# Nanobody design against the flagellar protein FlgN

The nanobody covered a mostly helical surface of FlgN from Phyllobacteriaceae, where two helical stretches and the loop between them presented a hydrophobic patch bordered by polar and charged residues. All structures and outcomes here came from computational prediction and scoring of the interface, not from measurement.

Target sequence: MSSLDTDDRVLKVLNRLDAVLDFENTALGTDPDFDVEASNVLKSRCLYELSTLTEAVQPEQMSGRHGEMLVAIRGKLERNTAKVKAHLDAVRKVTDLLRDAAQEAEADGTYTADQFYMREVI

Starting nanobody: QVQLQESGGGLVQAGGSLRLSCAASGTTSGFDFMGWYRQAPGKERELVAGILGSGQTAYADSVKSRFTISRDNAKNTVYLQMNSLKPEDTAVYYCAAIFSSLDGALYWGQGTQVTVSS

This is the structural model for those sequences.
């Protein structure tokens, strides 16, 4: 495989990853119904393909031709990682609240309607 | 030869509506991703709305509730309905897509100008 073919394949994967990260970073924190797991398939495929391609090239070849794009995508990945963590932490907090509310409702039997009905969401 | 063709741009008064279309030709493949991007002079290109092959959508905060992305899989076409337009929405709008059964590349349309007058 020539270096030009490898460079073209890397560029295609980077452009695809860039678009997928734009989508996830736009959805996370603004769409409570966003299914992170469903979108993660596209992201993980891009990262795996990129990892495979970079094993076949010299590091200086990568940075010389794609350096600015790699820096930009690294920034998007860092933001994406933070947003995914914040999303999962929020899901964990809600899950804990619903568990606590369900336990209180079983003990009390007169717990508030909001907390009582929320136990059915999970 | 895969091509994306935008249409529906133009000049509109603030508060008005436009509907952008992006038709894919040269393939029968469905989309893994379709997005509408925009770029105003001197600004970076930004994702406005996107839709995944699953049907899941996302919208930039600045357009949420005003813009709607939708698709017609039979025509390999994606739409952006833009309501309650503001002067700040003035930009060149680009369609971008990743197709399921092609080379995995991100394809771009040529862009269509949207101008919102006050």
């Amino acid at each position: 495989m020539s270096s030009l073919d490898t460079d073209d394949r890397v560029l295609k994967v980077l452009n695809r990853l860039d678009a997928v990260l734009d989508f996830e970073n736009t959805a996370l924190g603004t769409d409570p119904d966003f299914d992170v797991e469903a979108s993660n398939v596209l992201k993980s495929r891009c990262l795996y393909e990129l990892s495979t391609l970079t094993e076949a090239v010299q590091p200086e070849q990568m940075s010389g031709r794609h350096g600015e794009m790699l820096v930009a995508i690294r920034g998007k990945l860092e933001r994406n990682t933070a947003k995914v963590k914040a999303h999962l932490d929020a899901v964990r907090k809600v899950t804990d609240l619903l568990r606590d509310a369900a336990q209180e409702a079983e003990a009390d039997g007169t717990y508030t309607a909001d907390q009582f009905y929320m136990r059915e969401v999970i | 030869q895969v091509q994306l063709q935008e249409s529906g741009g133009g000049l509109v008064q603030a508060g008005g509506s436009l509907r952008l279309s992006c038709a894919a030709s040269g393939t029968t493949s469905g989309f893994d991703f379709m997005g509408w991007y925009r770029q105003a002079p001197g600004k970076e290109r930004e994702l406005v709305a996107g839709i995944l092959g699953s049907g899941q959508t996302a919208y930039a905060d600045s357009v949420k509730s005003r813009f709607t992305i939708s698709r017609d899989n039979a025509k390999n076409t994606v739409y952006l309905q833009m309501n309650s337009l503001k002067p700040e929405d003035t930009a060149v709008y680009y369609c971008a897509a990743i197709f399921s059964s092609l080379d995995g590349a991100l394809y771009w349309g040529q862009g269509t100008q949207v101008t919102v007058s006050s």

Numbering runs sequentially along each chain, without an antibody scheme. Every edit was made in the nanobody, and each variant was compared with the working design, the best one up to that point.

## 1. S54N

S54, in CDR2, had no stable contact with the target. Replacing it with asparagine left the score essentially unchanged, and the edit was dropped. N54 only grazed target D35 and A38, while binder F33 lost its packing against target A19.

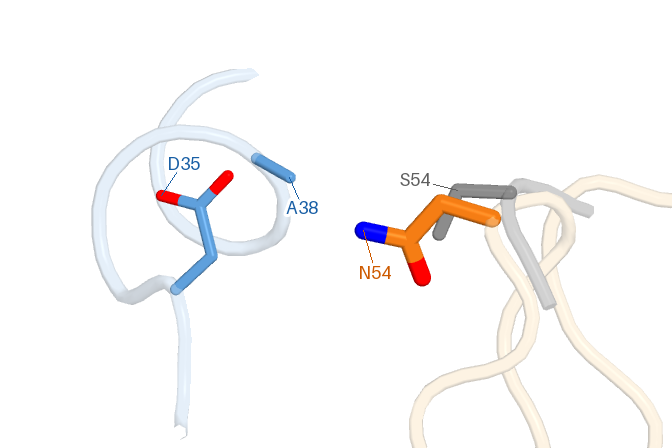
S54N beside target D35 and A38, with the old side chain gray, the new one orange and target residues blue. Only one of the repeated predictions is pictured each time, with dashes for its possible hydrogen bonds; the text follows the consensus of the predictions, so the two can differ.

## 2. G104Q

G104, in CDR3, hydrogen-bonded to target R16 through its backbone. The glutamine variant was superior by the score and became the working design. Q104 kept that bond, packed against R16 and hydrogen-bonded to target R45, while binder L52 gained contact with target A38. A long, neutral polar side chain probably suited these arginines by adding contact without repulsion.

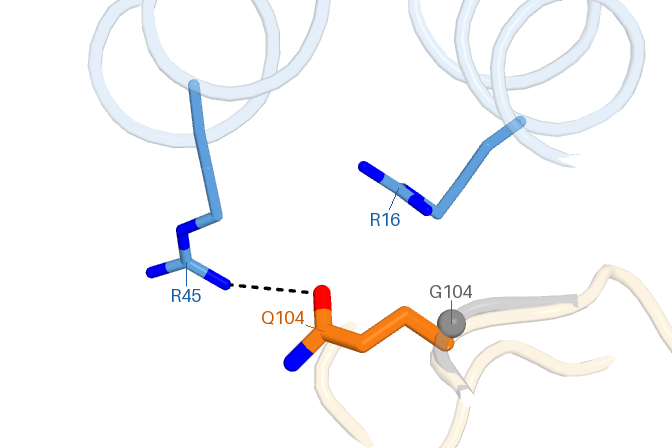
G104Q with target R16 and R45.

## 3. Y59M

Y59, in CDR2, lightly brushed target T26 and T30. The predicted effect of methionine was neutral, so tyrosine stayed. M59 made the same marginal contacts, suggesting that the ring contributed little.

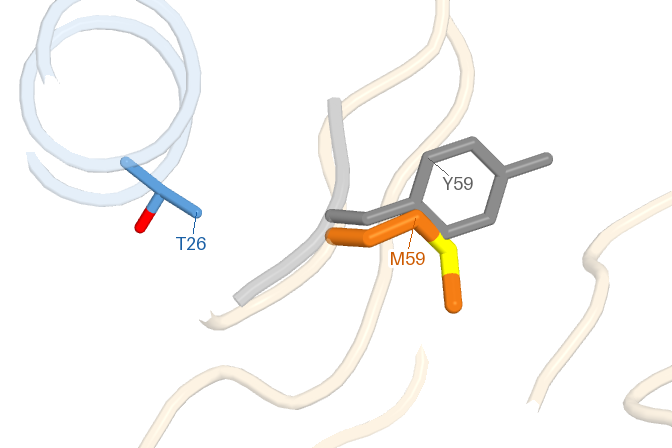
Y59M near target T26.

## 4. S29A and Q104R

S29, in CDR1, had no lasting target contact, whereas Q104 engaged target R16 and R45. The variant scored level with the working design and was set aside. A29 also stayed clear of the target. R104 kept the backbone bond and packing with R16 and formed a salt bridge with target E49. That gain may have been offset by losing the R45 bond and placing a positive charge beside R16.

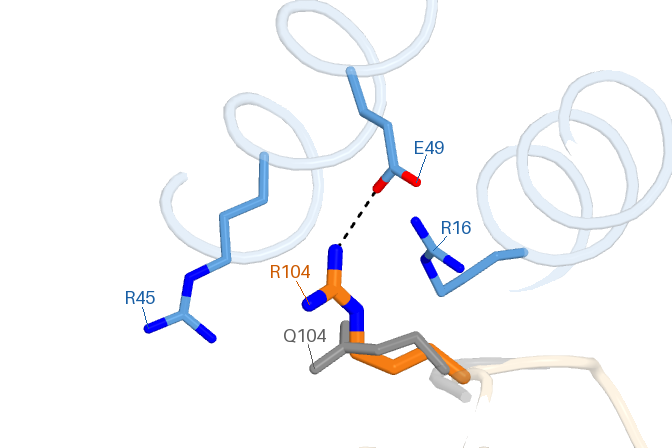
Q104R with target R16, R45 and E49.

## 5. F99Y

F99, in CDR3, made no consistent contact with FlgN. Tyrosine made no appreciable difference to the score and was not kept. Its added hydroxyl found no steady target partner.

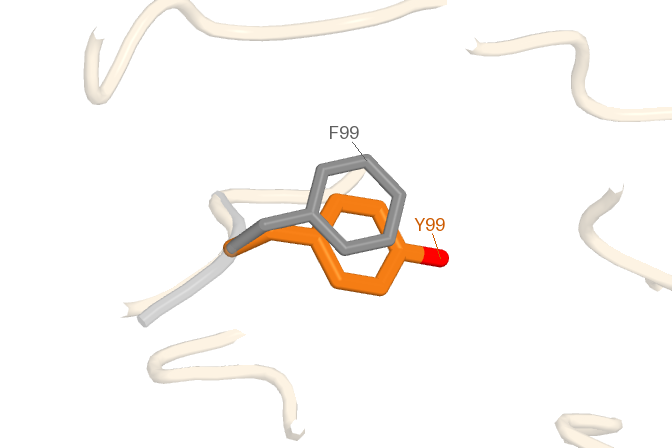
F99Y, with no target residue close enough to draw.

## 6. G50S and S54I

In CDR2, G50 grazed target F23 and S54 grazed target A38. The predicted effect was strongly negative, and both edits were discarded. S50 and I54 packed against those respective residues, but binder L47 lost F23 and binder L52 lost A38. The added bulk may have displaced useful leucine contacts, though neither edit was tested alone.

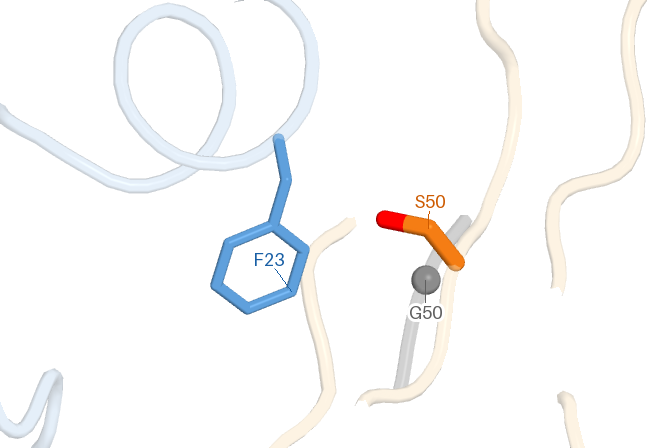
G50S against target F23.

## 7. L102P and D103N

In CDR3, L102 had no stable target contact and D103 formed a salt bridge with target K12. This variant was superior by the score, and both edits entered the working design. Neither new residue held a target contact, although binder Y37 gained packing against target D22. The contacts did not readily explain the gain; proline may have stiffened the loop in a useful shape.

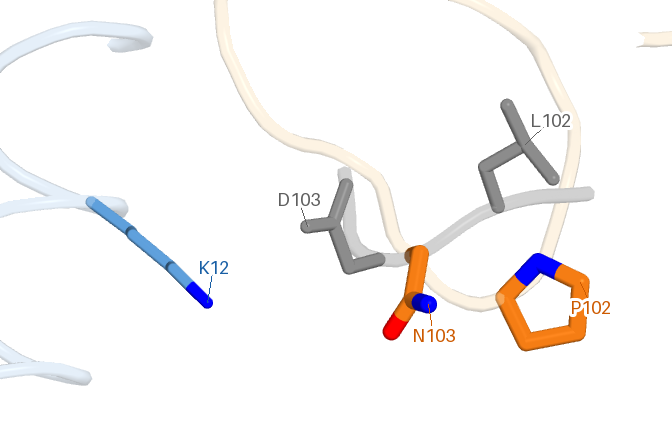
L102P and D103N near target K12.

## 8. D32L

D32, in CDR1, packed against target L42. Leucine proved inferior by the score, so aspartate remained. L32 still packed against L42, but binder L52 lost target A38. With target R45 nearby, an acidic side chain may have fitted better than a hydrophobic one.

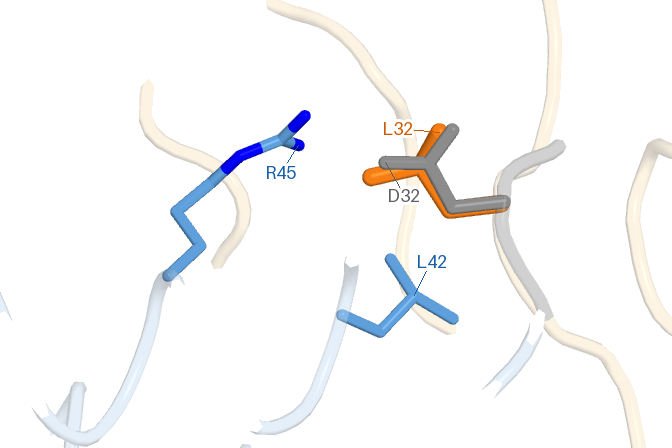
D32L with target L42 and R45.

## 9. L52V and L106R

L52, in CDR2, packed against target F23, A38 and S39, and L106, in CDR3, against target N15, R16 and A19. The pair had a negative predicted effect and was dropped. V52 reached only F23. R106 hydrogen-bonded to N15 and formed a salt bridge with target D18, but left R16 and A19. Binder D32 and L47 also lost target L42 and F23, respectively. The new polar bonds apparently could not repay the lost packing.

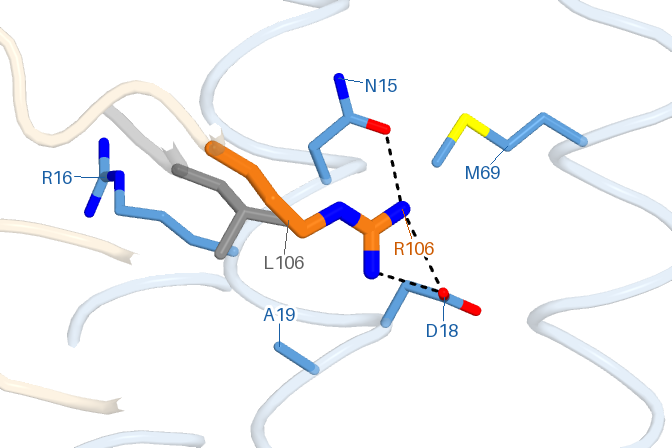
L106R with target N15, R16, D18, A19 and M69.

## 10. F33I and G50S

F33, in CDR1, packed against target A19 and F23, while G50 just reached F23. By the score the variant was inferior, and it was not retained. I33 packed against target V20 and L42 instead, S50 only grazed F23, and binder L47 shifted from F23 to target T26. Weaker coverage of F23 was a plausible cause, and L47 had now left that ring in both variants containing G50S.

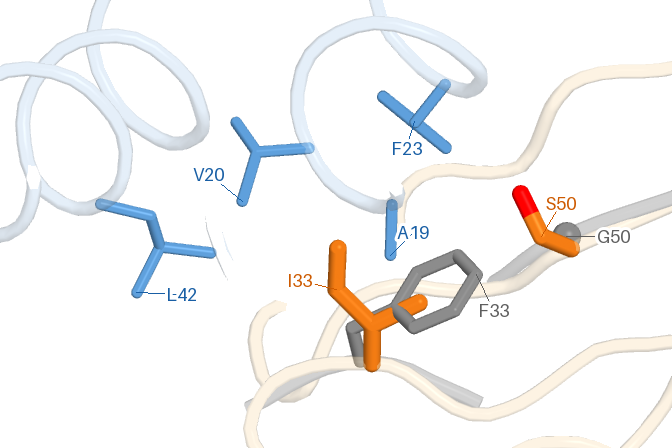
F33I and G50S with target A19, V20, F23 and L42.

## 11. A105N and L106Y

In CDR3, A105 skimmed target R16, and L106 lay against target N15, R16 and A19. The variant was far inferior by the score and was discarded. N105 packed against target K12, Y106 kept N15 and A19 but lost R16, and binder L52 lost target A38. The larger residues may have fitted poorly along this helix.

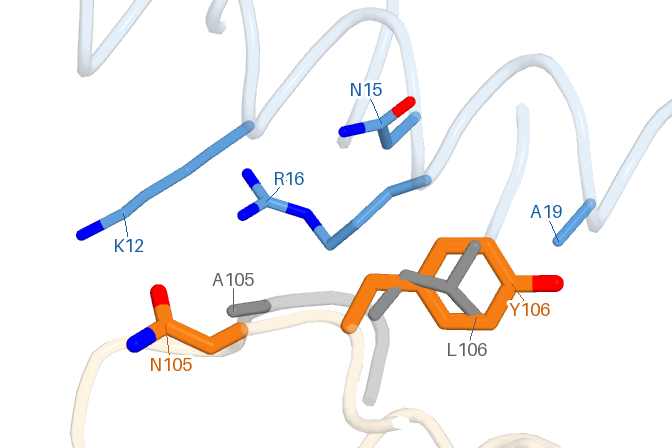
A105N and L106Y with target K12, N15, R16 and A19.

## 12. F33L and S54N

F33 rested on target A19 and F23, and S54 lightly touched target A38. The predicted effect was positive, and both edits joined the working design. L33 kept A19 and F23 and added target V20. N54 still only grazed A38, which binder L52 lost. Since S54N alone had been neutral in the starting design, leucine's fit into the hydrophobic patch was the likelier cause.

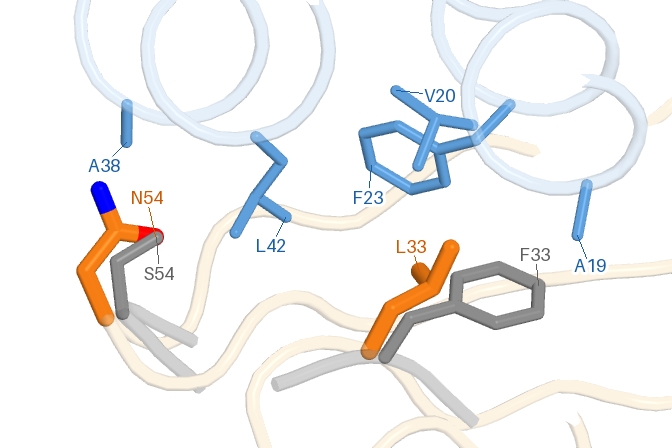
F33L and S54N with target A19, V20, F23, A38 and L42.

## 13. A58R

A58, in CDR2, packed against target F23, T26 and A27. Arginine had a large negative predicted effect, so alanine stayed. R58 kept those contacts, added target F34 and formed a salt bridge with target D31, but binder K64 lost its hydrogen bond to the target T30 backbone. Despite the extra contacts, a long, charged side chain probably suited this snug site poorly.

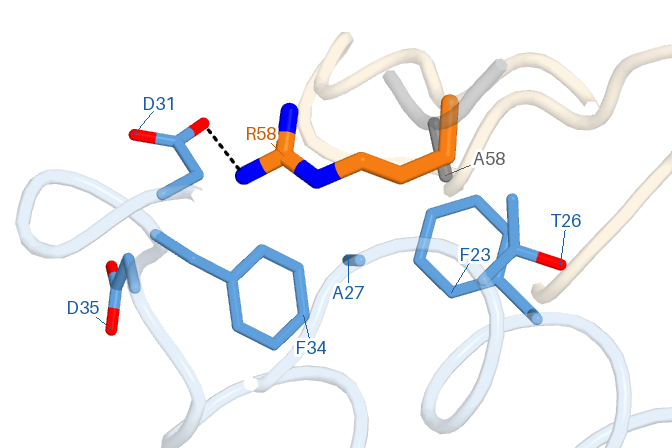
A58R with target F23, T26, A27, D31, F34 and D35.

## 14. I51T and A58P

In CDR2, I51 brushed target F23, and A58 sat against target F23, T26 and A27. The result was inferior by the score, and neither edit was kept. T51 still brushed F23, whereas P58 lost it. Binder L52 traded target S39 for F34, and binder Q56 gained a hydrogen bond to the target D33 backbone. Proline, lacking a backbone NH, may have distorted the strand.

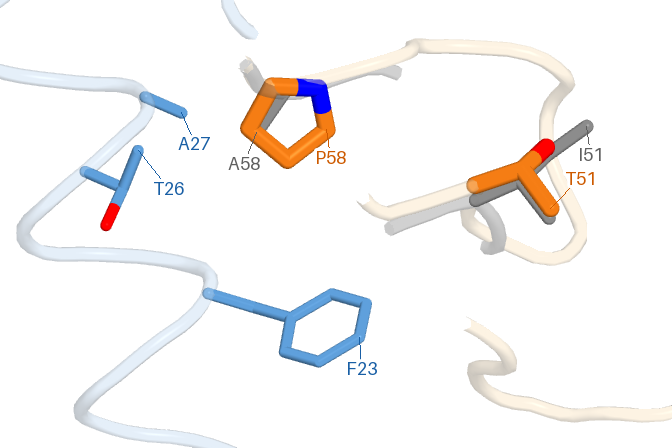
I51T and A58P with target F23, T26 and A27.

## 15. D32N and L52R

D32 packed against target L42 and, in this working design, formed a salt bridge with target R45. L52 lay against target F23 and S39. The predicted effect was sharply negative, and the pair was dropped. N32 kept L42 but lost the salt bridge, while R52 kept leucine's contacts and added target A38. Binder Q56 gained a bond to the target D33 backbone, but binder L33 lost target A19 and binder K64 lost target T30. Removing the acid and placing a charge against F23 could each have hurt.

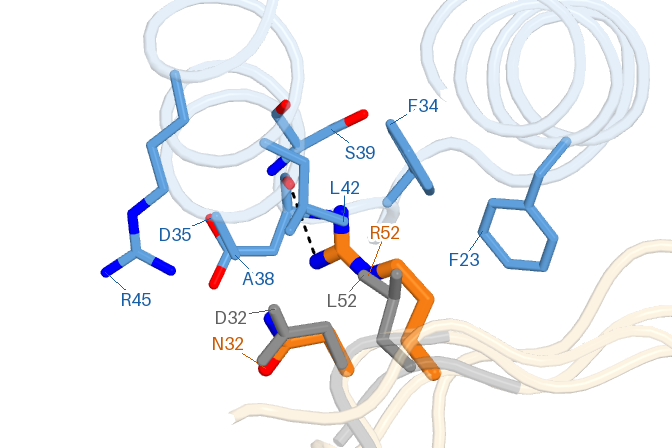
D32N and L52R with target F23, F34, D35, A38, S39, L42 and R45.

## 16. Q56N and A58P

Q56, in CDR2, packed against target F34 and D35 and hydrogen-bonded to the D35 backbone, while A58 contacted target F23, T26 and A27. This variant was inferior by the score and was set aside. N56 kept F34 and the backbone bond and added a hydrogen bond to target D31, but no longer packed against D35. P58 again lost F23, binder L52 again traded target S39 for F34, and binder L33 lost target A19. The repeated pattern implicated proline without isolating it.

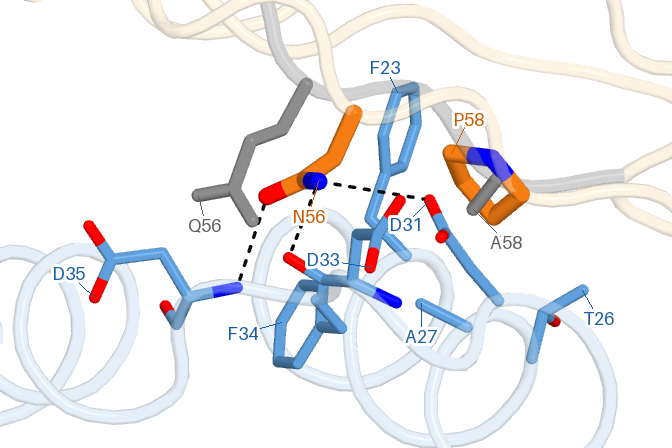
Q56N and A58P with target F23, T26, A27, D31, D33, F34 and D35.

## The final design

The best design was variant 12, carrying F33L, S54N, L102P, D103N and G104Q. It was far superior to the start by the score, and its interface was predicted with confidence.

Final nanobody: QVQLQESGGGLVQAGGSLRLSCAASGTTSGFDLMGWYRQAPGKERELVAGILGNGQTAYADSVKSRFTISRDNAKNTVYLQMNSLKPEDTAVYYCAAIFSSPNQALYWGQGTQVTVSS

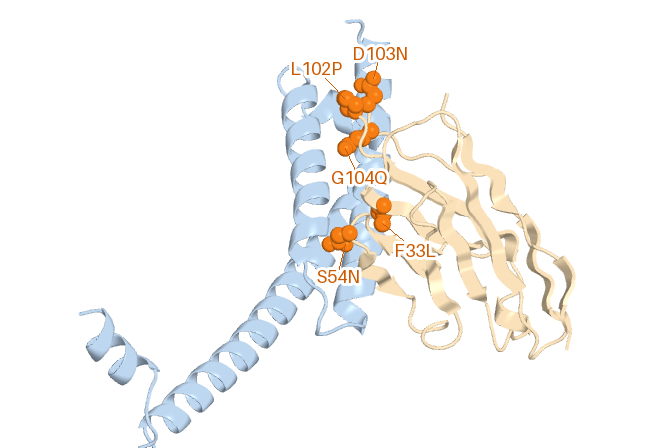
The final complex, with the target pale blue, the binder pale orange and the side chains that differ from the start as orange spheres.

## What FlgN wants from a binder

The predictions favored compact hydrophobic side chains around target F23: binder L33, which also covered target A19 and V20, together with L47, L52 and the small A58. Binder L106 extended this packing over target N15, R16 and A19.

Around that patch, they favored an acid at binder position 32 facing target R45 and a long polar residue at 104, where glutamine joined I98 against target R16 and arginine offered no evident advantage. Binder Y37, Q56 and K64 supplied hydrogen bonds to target D22 and the backbones of D35 and T30, respectively. The P102 and N103 pair was favored without steady target contact.

The predictions argued against arginine at binder position 58 and leucine at 32. Variants that replaced L52 or L106, or carried S50 or P58, also fared worse, although those edits always came in pairs. New salt bridges never sufficed to improve a variant, so preserving the close packing around target F23 appeared to matter more.